# Swapping residues in a nanobody against a Rap1a domain protein

The target is a Rap1a immunity protein domain-containing protein from Alphaproteobacteria: MPVSPHLPRALLFGAALIATSALPGHAQPAPPENWPAIKCERYTKAYGEALSKLGRKGLSPDFLDAHQAFLASGCSIKGEVCPRSAEELNLANVMVVMGMNQGMASTFMPFACPKR

The starting nanobody is: QVQLVESGGGLVQAGGSLRLSCAASGRDFSNDPMGWFRQAPGKEREFVAAIVGSDGGTYYADSVKGRFTISRDNAKNTVYLQMNSLKPEDTAVYYCAALGVRYGSGGGYVYLDYWGQGTQVTVSS

Computed backbone of the complex, before any changes:
């Protein structure tokens, strides 16, 4: 793109500093700056919607309490929510799908069971 | 070895319909979450639809609700995407995926992460 010919070249090296950084995300969309908090907020909303749709039948207190601890941690304590019943596994898989629909990686999800 | 193979893509006029199939082999996916994703050139892959479990719970991206229907035939180990009222913006490579959490035989958990090669859908005006 031709630079305006009425500007001297010396000012244009200073304009290189003015070459606006409007292009820093040119090829790869960067996640929002506060992406971890945004993910947790969206996940929390999706979880409420999933509970409303599926109901609480078959969801044990241990599962619900562990999931609540995950949410309370700002979605940072992972690998502690173990789905054991068919209903718990179904809910976990709904959360995986809804999370991926909202741009979350599978590694965001808290679901894991200890070996016993 | 697990394999997901999509078929049924092609060229269709706007307003038309296509039915995609995803034939799975190498394991029984009857109780696994299965879904469809799509990727247009220069865009990120986006979620389209998923079916969770054998109970038929289905989930759709807002952009396809009311137009697309996901279904499953467990006897054929196959998942379908019926696409109606197609629009040019539906043009993409459509991928079948098996995703979700299952117990492993060793008592831990396994995230399923299987993807097909994709099938091209092109919607012309």
């Amino acid at each position: 793109m031709p630079v305006s010919p009425h500007l001297p070249r010396a000012l244009l090296f200073g304009a290189a500093l003015i070459a606006t950084s409007a292009l820093p995300g040119h090829a790869q969309p960067a996640p929002p700056e506060n992406w971890p908090a945004i993910k947790c907020e969206r996940y929390t909303k999706a979880y409420g919607e999933a509970l409303s749709k599926l109901g609480r039948k078959g969801l044990s207190p241990d599962f619900l309490d562990a999931h609540q601890a995950f949410l309370a941690s700002g979605c940072s304590i992972k690998g502690e929510v173990c789905p054991r019943s068919a209903e718990e596994l179904n809910l976990a898989n709904v959360m995986v799908v809804m999370g991926m629909n909202q741009g979350m990686a599978s590694t965001f999800m808290p679901f894991a069971c200890p070996k016993r | 070895q697990v394999q997901l193979v999509e078929s049924g893509g092609g060229l269709v006029q706007a307003g038309g319909s296509l039915r995609l199939s995803c034939a799975a082999s190498g394991r029984d996916f009857s109780n696994d979450p299965m879904g469809w994703f799509r990727q247009a050139p220069g865009k990120e892959r986006e979620f389209v639809a998923a079916i969770v479990g054998s109970d038929g719970g289905t989930y759709y991206a807002d952009s396809v609700k009311g137009r697309f229907t996901i279904s499953r035939d467990n006897a054929k180990n196959t998942v379908y995407l019926q696409m109606n009222s197609l629009k040019p913006e539906d043009t993409a490579v459509y991928y079948c995926a098996a995703l979700g959490v299952r117990y492993g035989s060793g008592g831990g958990y396994v995230y399923l992460d299987y993807w097909g090669q994709g099938t091209q859908v092109t919607v012309s005006s």

The site centers on a target helix bearing hydrophobic Val94, Val96, Val97 and Met100 between polar Asn93 and Asn101, with loops nearby. Numbering is sequential along each chain, and residues are the binder's unless marked as the target's. All structures and binding effects here are computed, not measured.

## Glycine in place of Val52

What happens when CDR2's Val52, resting on target Asn93 and Val94, becomes glycine?

The design scores far below the start, with no reliable placement on the target. Glycine probably leaves a hole and loosens the loop.

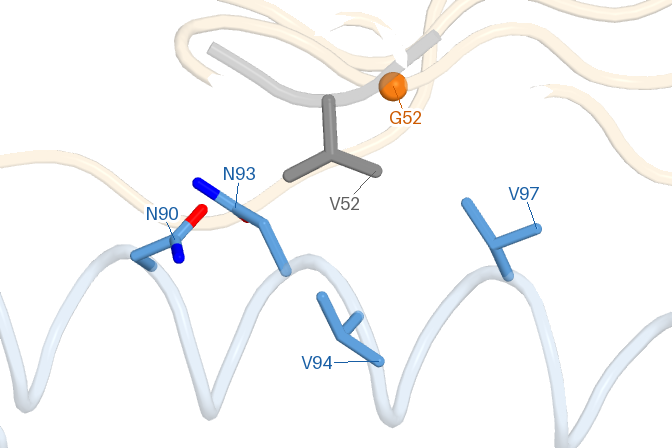
Glycine (orange) in place of Val52 (gray), with target Asn93 and Val94 (blue). Dashes in these pictures mark polar contacts in a single prediction; the description keeps to bonds found in a majority of the models.

## Glutamate in place of Arg102, arginine in place of Tyr103

In CDR3, Arg102 has no steady partner and Tyr103 lies against target Cys113. How do glutamate and arginine fare there?

The pair is predicted to be helpful and becomes the running best. In a shifted pose, Glu102 also lacks a partner, while Arg103 hydrogen-bonds to the backbone of target Arg84. That bond may outweigh their like charges, though neither swap is tested alone.

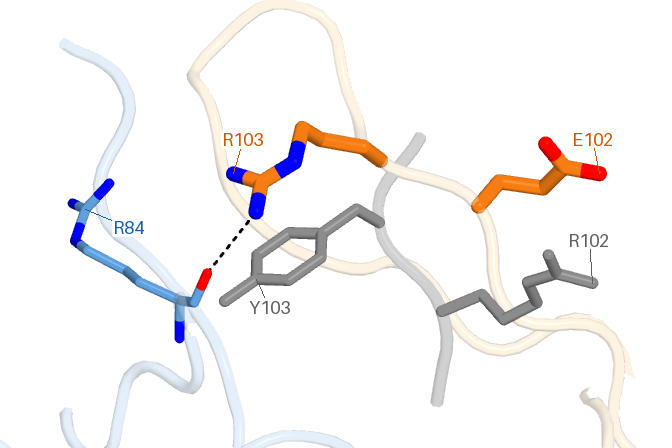
Glutamate in place of Arg102 and arginine in place of Tyr103, with target Arg84.

## Proline in place of Ala50, methionine in place of Gly53

CDR2's Ala50 meets target Val97, and Gly53 grazes target Asn90. What do proline and methionine bring?

Together they score far below the running best, leaving the pose uncertain. Proline may distort the strand, or methionine may crowd the helix.

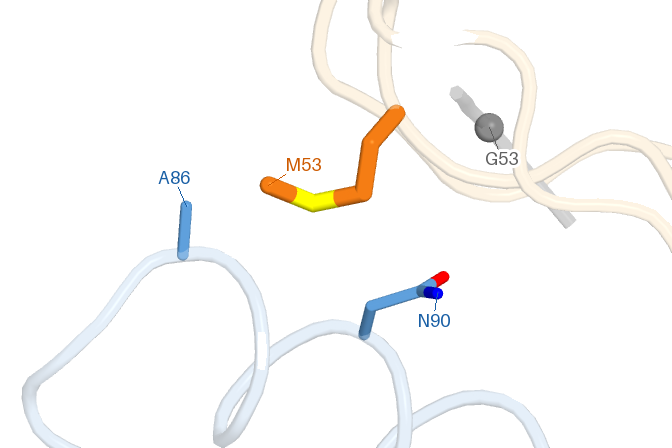
Methionine in place of Gly53, with target Ala86 and Asn90.

## Isoleucine in place of Leu99

CDR3's Leu99 sits against target Val96. How does its isomer compare?

Isoleucine is predicted to be harmful. It touches target Val96, Val97 and Met100, but the binder shifts, and framework Phe37 leaves target Met100. Branching nearer the backbone may disturb the surrounding fit.

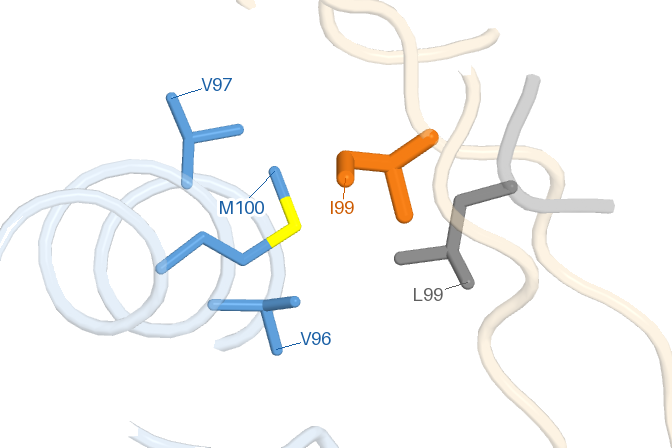
Isoleucine in place of Leu99, with target Val96, Val97 and Met100.

## Asparagine in place of Arg103

Arg103 bonds to the backbone of the similarly charged target Arg84. What does neutral asparagine do?

It scores below the running best. The pose moves and Asn103 finds no steady partner, probably because it is too short.

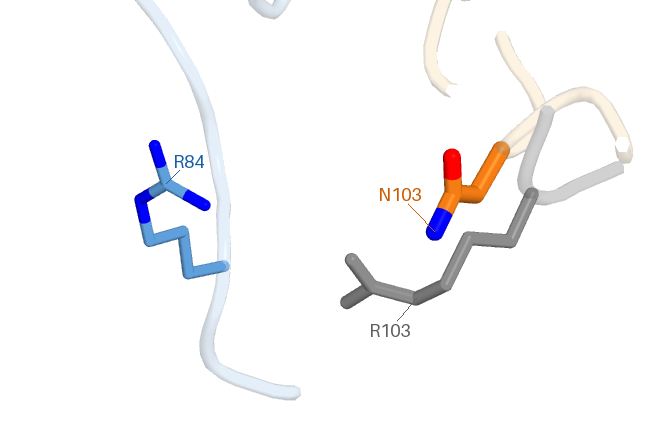
Asparagine in place of Arg103, with target Arg84.

## Leucine in place of Tyr59

CDR2's Tyr59 covers target Val94, Val97 and Met98. What if leucine takes over?

The predicted harm is large, and no dependable pose emerges. This hydrophobic patch seems to need a broad ring.

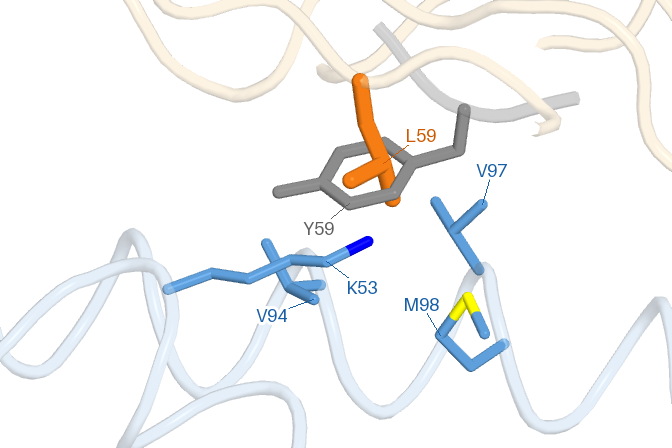
Leucine in place of Tyr59, with target Val94, Val97 and Met98.

## Lysine in place of Gly108, threonine in place of Tyr111

In CDR3, Gly108 brushes target Cys113, while Tyr111 hydrogen-bonds to target Asn93 and leans on target Val96. How does this round go?

The pair scores below the running best. As the binder shifts, Lys108 only skims target Ala112 and Cys113, and Thr111 meets target Ser106 instead of tyrosine's partners. Either swap could be responsible.

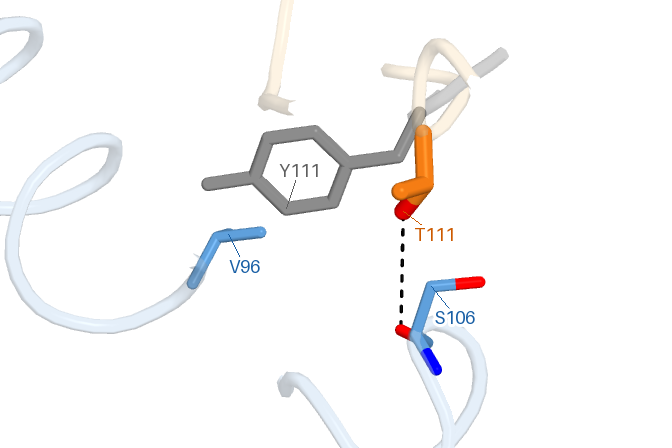
Threonine in place of Tyr111, with target Val96 and Ser106.

## Lysine in place of Gly108

What if only Gly108, beside target Cys113, changes?

Lysine alone is also predicted to be harmful. It grazes target Cys113 and Lys115 in an altered pose. Charge repulsion or lost backbone flexibility may be the cost.

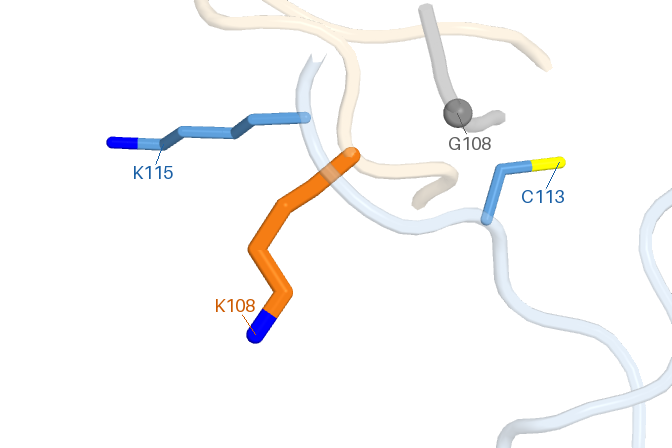
Lysine in place of Gly108, with target Cys113 and Lys115.

## Histidine in place of Arg103

How does histidine fare where Arg103 bonds to the backbone of target Arg84?

It scores far below the running best and cannot be placed reliably. Like asparagine, it may lack the reach, though that leaves the steeper drop unexplained.

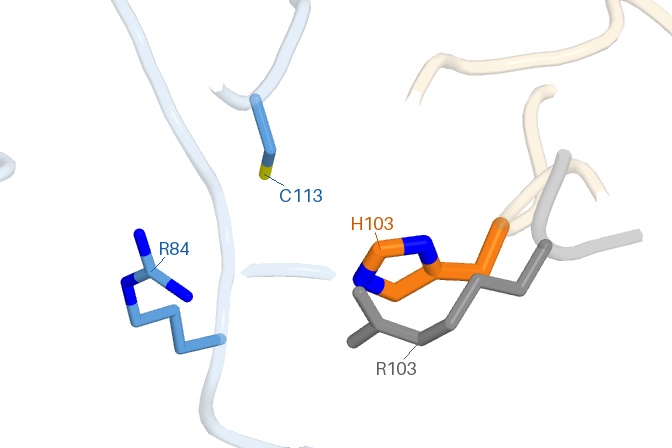
Histidine in place of Arg103, with target Arg84 and Cys113.

## Tyrosine in place of Val101

CDR3's Val101 touches target Leu89. What comes of a larger, aromatic side chain?

Tyrosine scores above the running best and is kept. The pose adjusts as it retains target Leu89, adds target Pro83 and hydrogen-bonds to the backbone of target Cys113. It appears to bridge helix and loops.

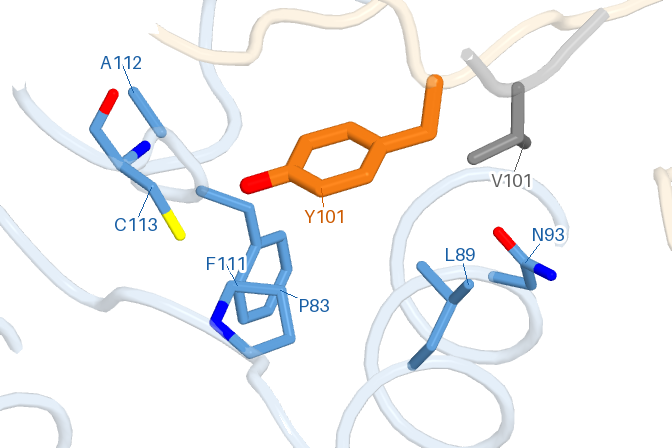
Tyrosine in place of Val101, with target Pro83, Leu89 and Cys113.

## Isoleucine in place of Tyr59, phenylalanine in place of Tyr109

Tyr59 now rests on target Val97 and Met98, and CDR3's Tyr109 shares a backbone hydrogen bond with target Cys113. What if both change?

The result is predicted to be very harmful. In a shifted pose, Ile59 meets target Val97 and Asn101, while Phe109 keeps the bond and presses on target Pro83 and Cys113. The earlier leucine round points to losing ring 59 as the likelier cause.

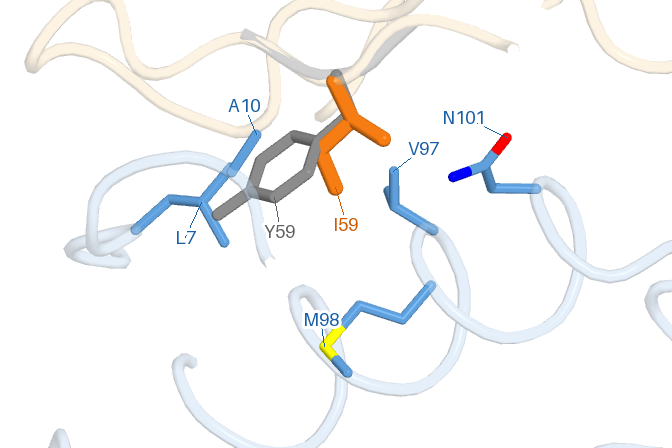
Isoleucine in place of Tyr59, with target Val97, Met98 and Asn101.

## Tyrosine in place of Gly106

CDR3's Gly106 scarcely reaches target Lys115. What does a ring do here?

It is predicted to be harmless, scoring about level, and is not kept. Tyr106 likewise only brushes that lysine, suggesting a peripheral position.

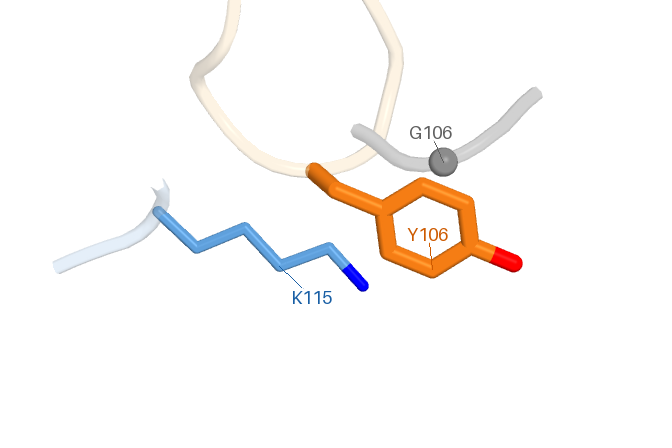
Tyrosine in place of Gly106, with target Lys115.

## Glutamine in place of Pro33

CDR1's Pro33 lies against target Asn93 and Val97. How does glutamine compare?

It scores far below the running best. Gln33 keeps both partners, though Tyr59 loses target Met98. The contacts explain little; proline's rigidity may matter.

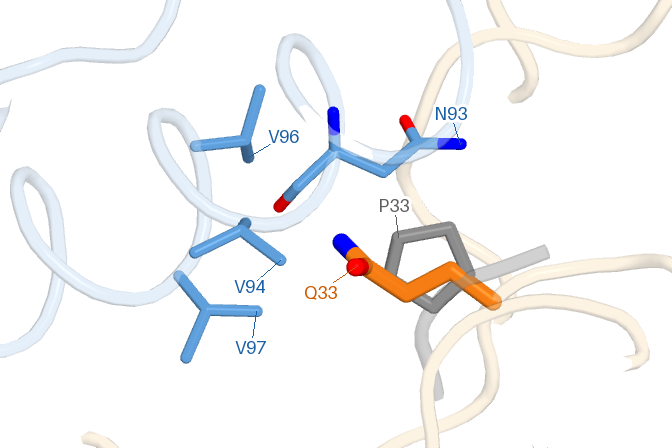
Glutamine in place of Pro33, with target Asn93 and Val97.

## Tryptophan in place of both Leu99 and Tyr111

Both residues touch target Val96, and Tyr111 also meets target Ala92 and Phe111 and hydrogen-bonds to target Asn93. What do two tryptophans do?

A large predicted loss follows. Trp99 contacts target Val96 and Met100, while Trp111 retains only target Ala92 and Phe111. Lost hydrogen bonds or excess bulk could explain it.

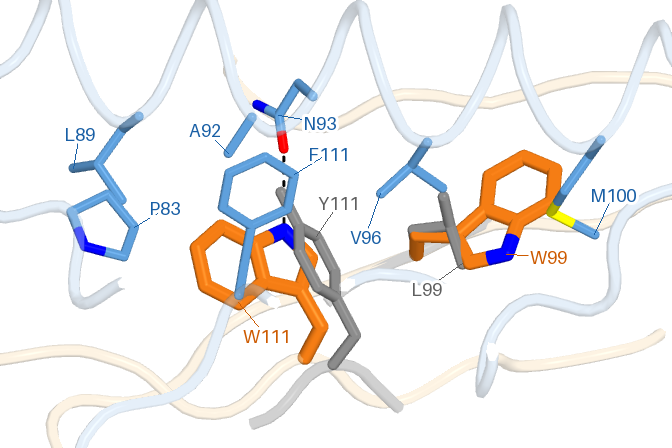
Tryptophan in place of Leu99 and Tyr111, with target Ala92, Asn93, Val96 and Met100.

## Phenylalanine in place of Tyr111

Tyr111 bonds to both the side chain and backbone of target Asn93. What happens without its hydroxyl?

The design scores below the running best. The binder moves and the ring has no steady contact, suggesting that the hydroxyl helps seat it.

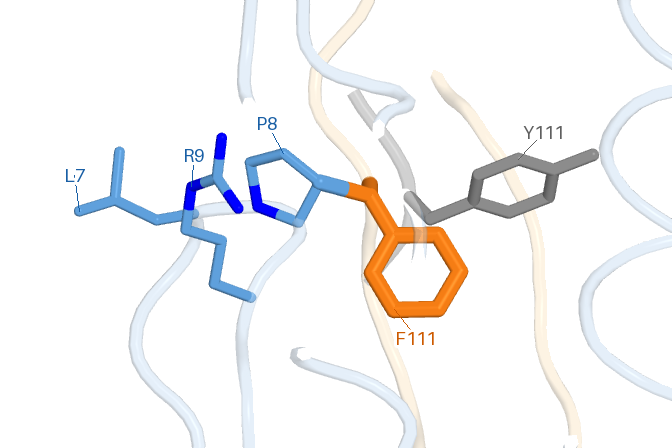
Phenylalanine in place of Tyr111, with target Leu7, Pro8 and Arg9.

## Leucine in place of Tyr109

Tyr109 holds target Cys113 backbone to backbone. How does leucine fare?

This swap is predicted to be helpful and is kept. Leu109 nestles among target Pro83, Phe111, Ala112 and Cys113, and Arg103 gains a bond to the backbone of target Pro83. A compact hydrophobic side chain probably fits these loops better.

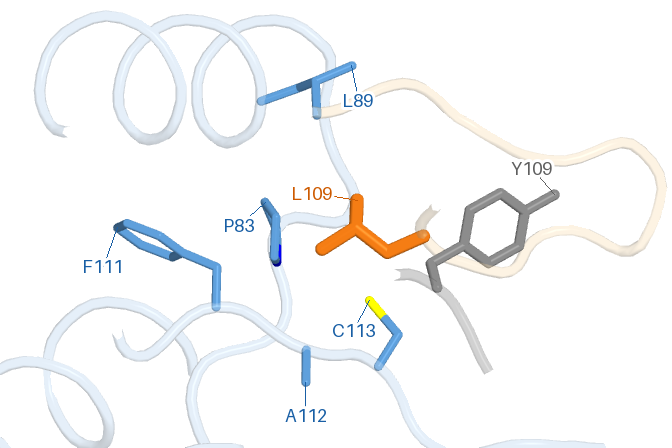
Leucine in place of Tyr109, with target Pro83, Phe111, Ala112 and Cys113.

## What does this target want from a binder?

The overall best scores far above the start and carries Tyr101, Glu102, Arg103 and Leu109: QVQLVESGGGLVQAGGSLRLSCAASGRDFSNDPMGWFRQAPGKEREFVAAIVGSDGGTYYADSVKGRFTISRDNAKNTVYLQMNSLKPEDTAVYYCAALGYERGSGGGLVYLDYWGQGTQVTVSS

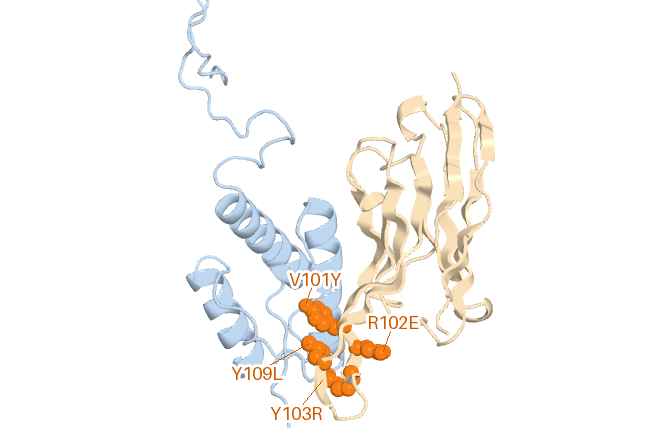
The final complex, with the target pale blue, the binder pale orange and the changed side chains as orange spheres.

Along the target helix, the predictions favor the original nonpolar surface: rigid Pro33, Val52 and aromatic Tyr59, supported by small Ala50, Leu99 and the untested framework residues Phe37 and Phe47. Position 111 does best as tyrosine, although its bonds to target Asn93 are absent from the final model.

Toward the target loops, they favor tyrosine at 101, which ends up against target Ala92, Asn93, Val96 and Phe111, a long hydrogen-bond donor at 103, and compact, hydrophobic leucine at 109. They disfavor glycine at 52, glutamine at 33, aliphatic residues at 59, isoleucine at 99, shorter side chains at 103, lysine at 108 and paired tryptophans at 99 and 111.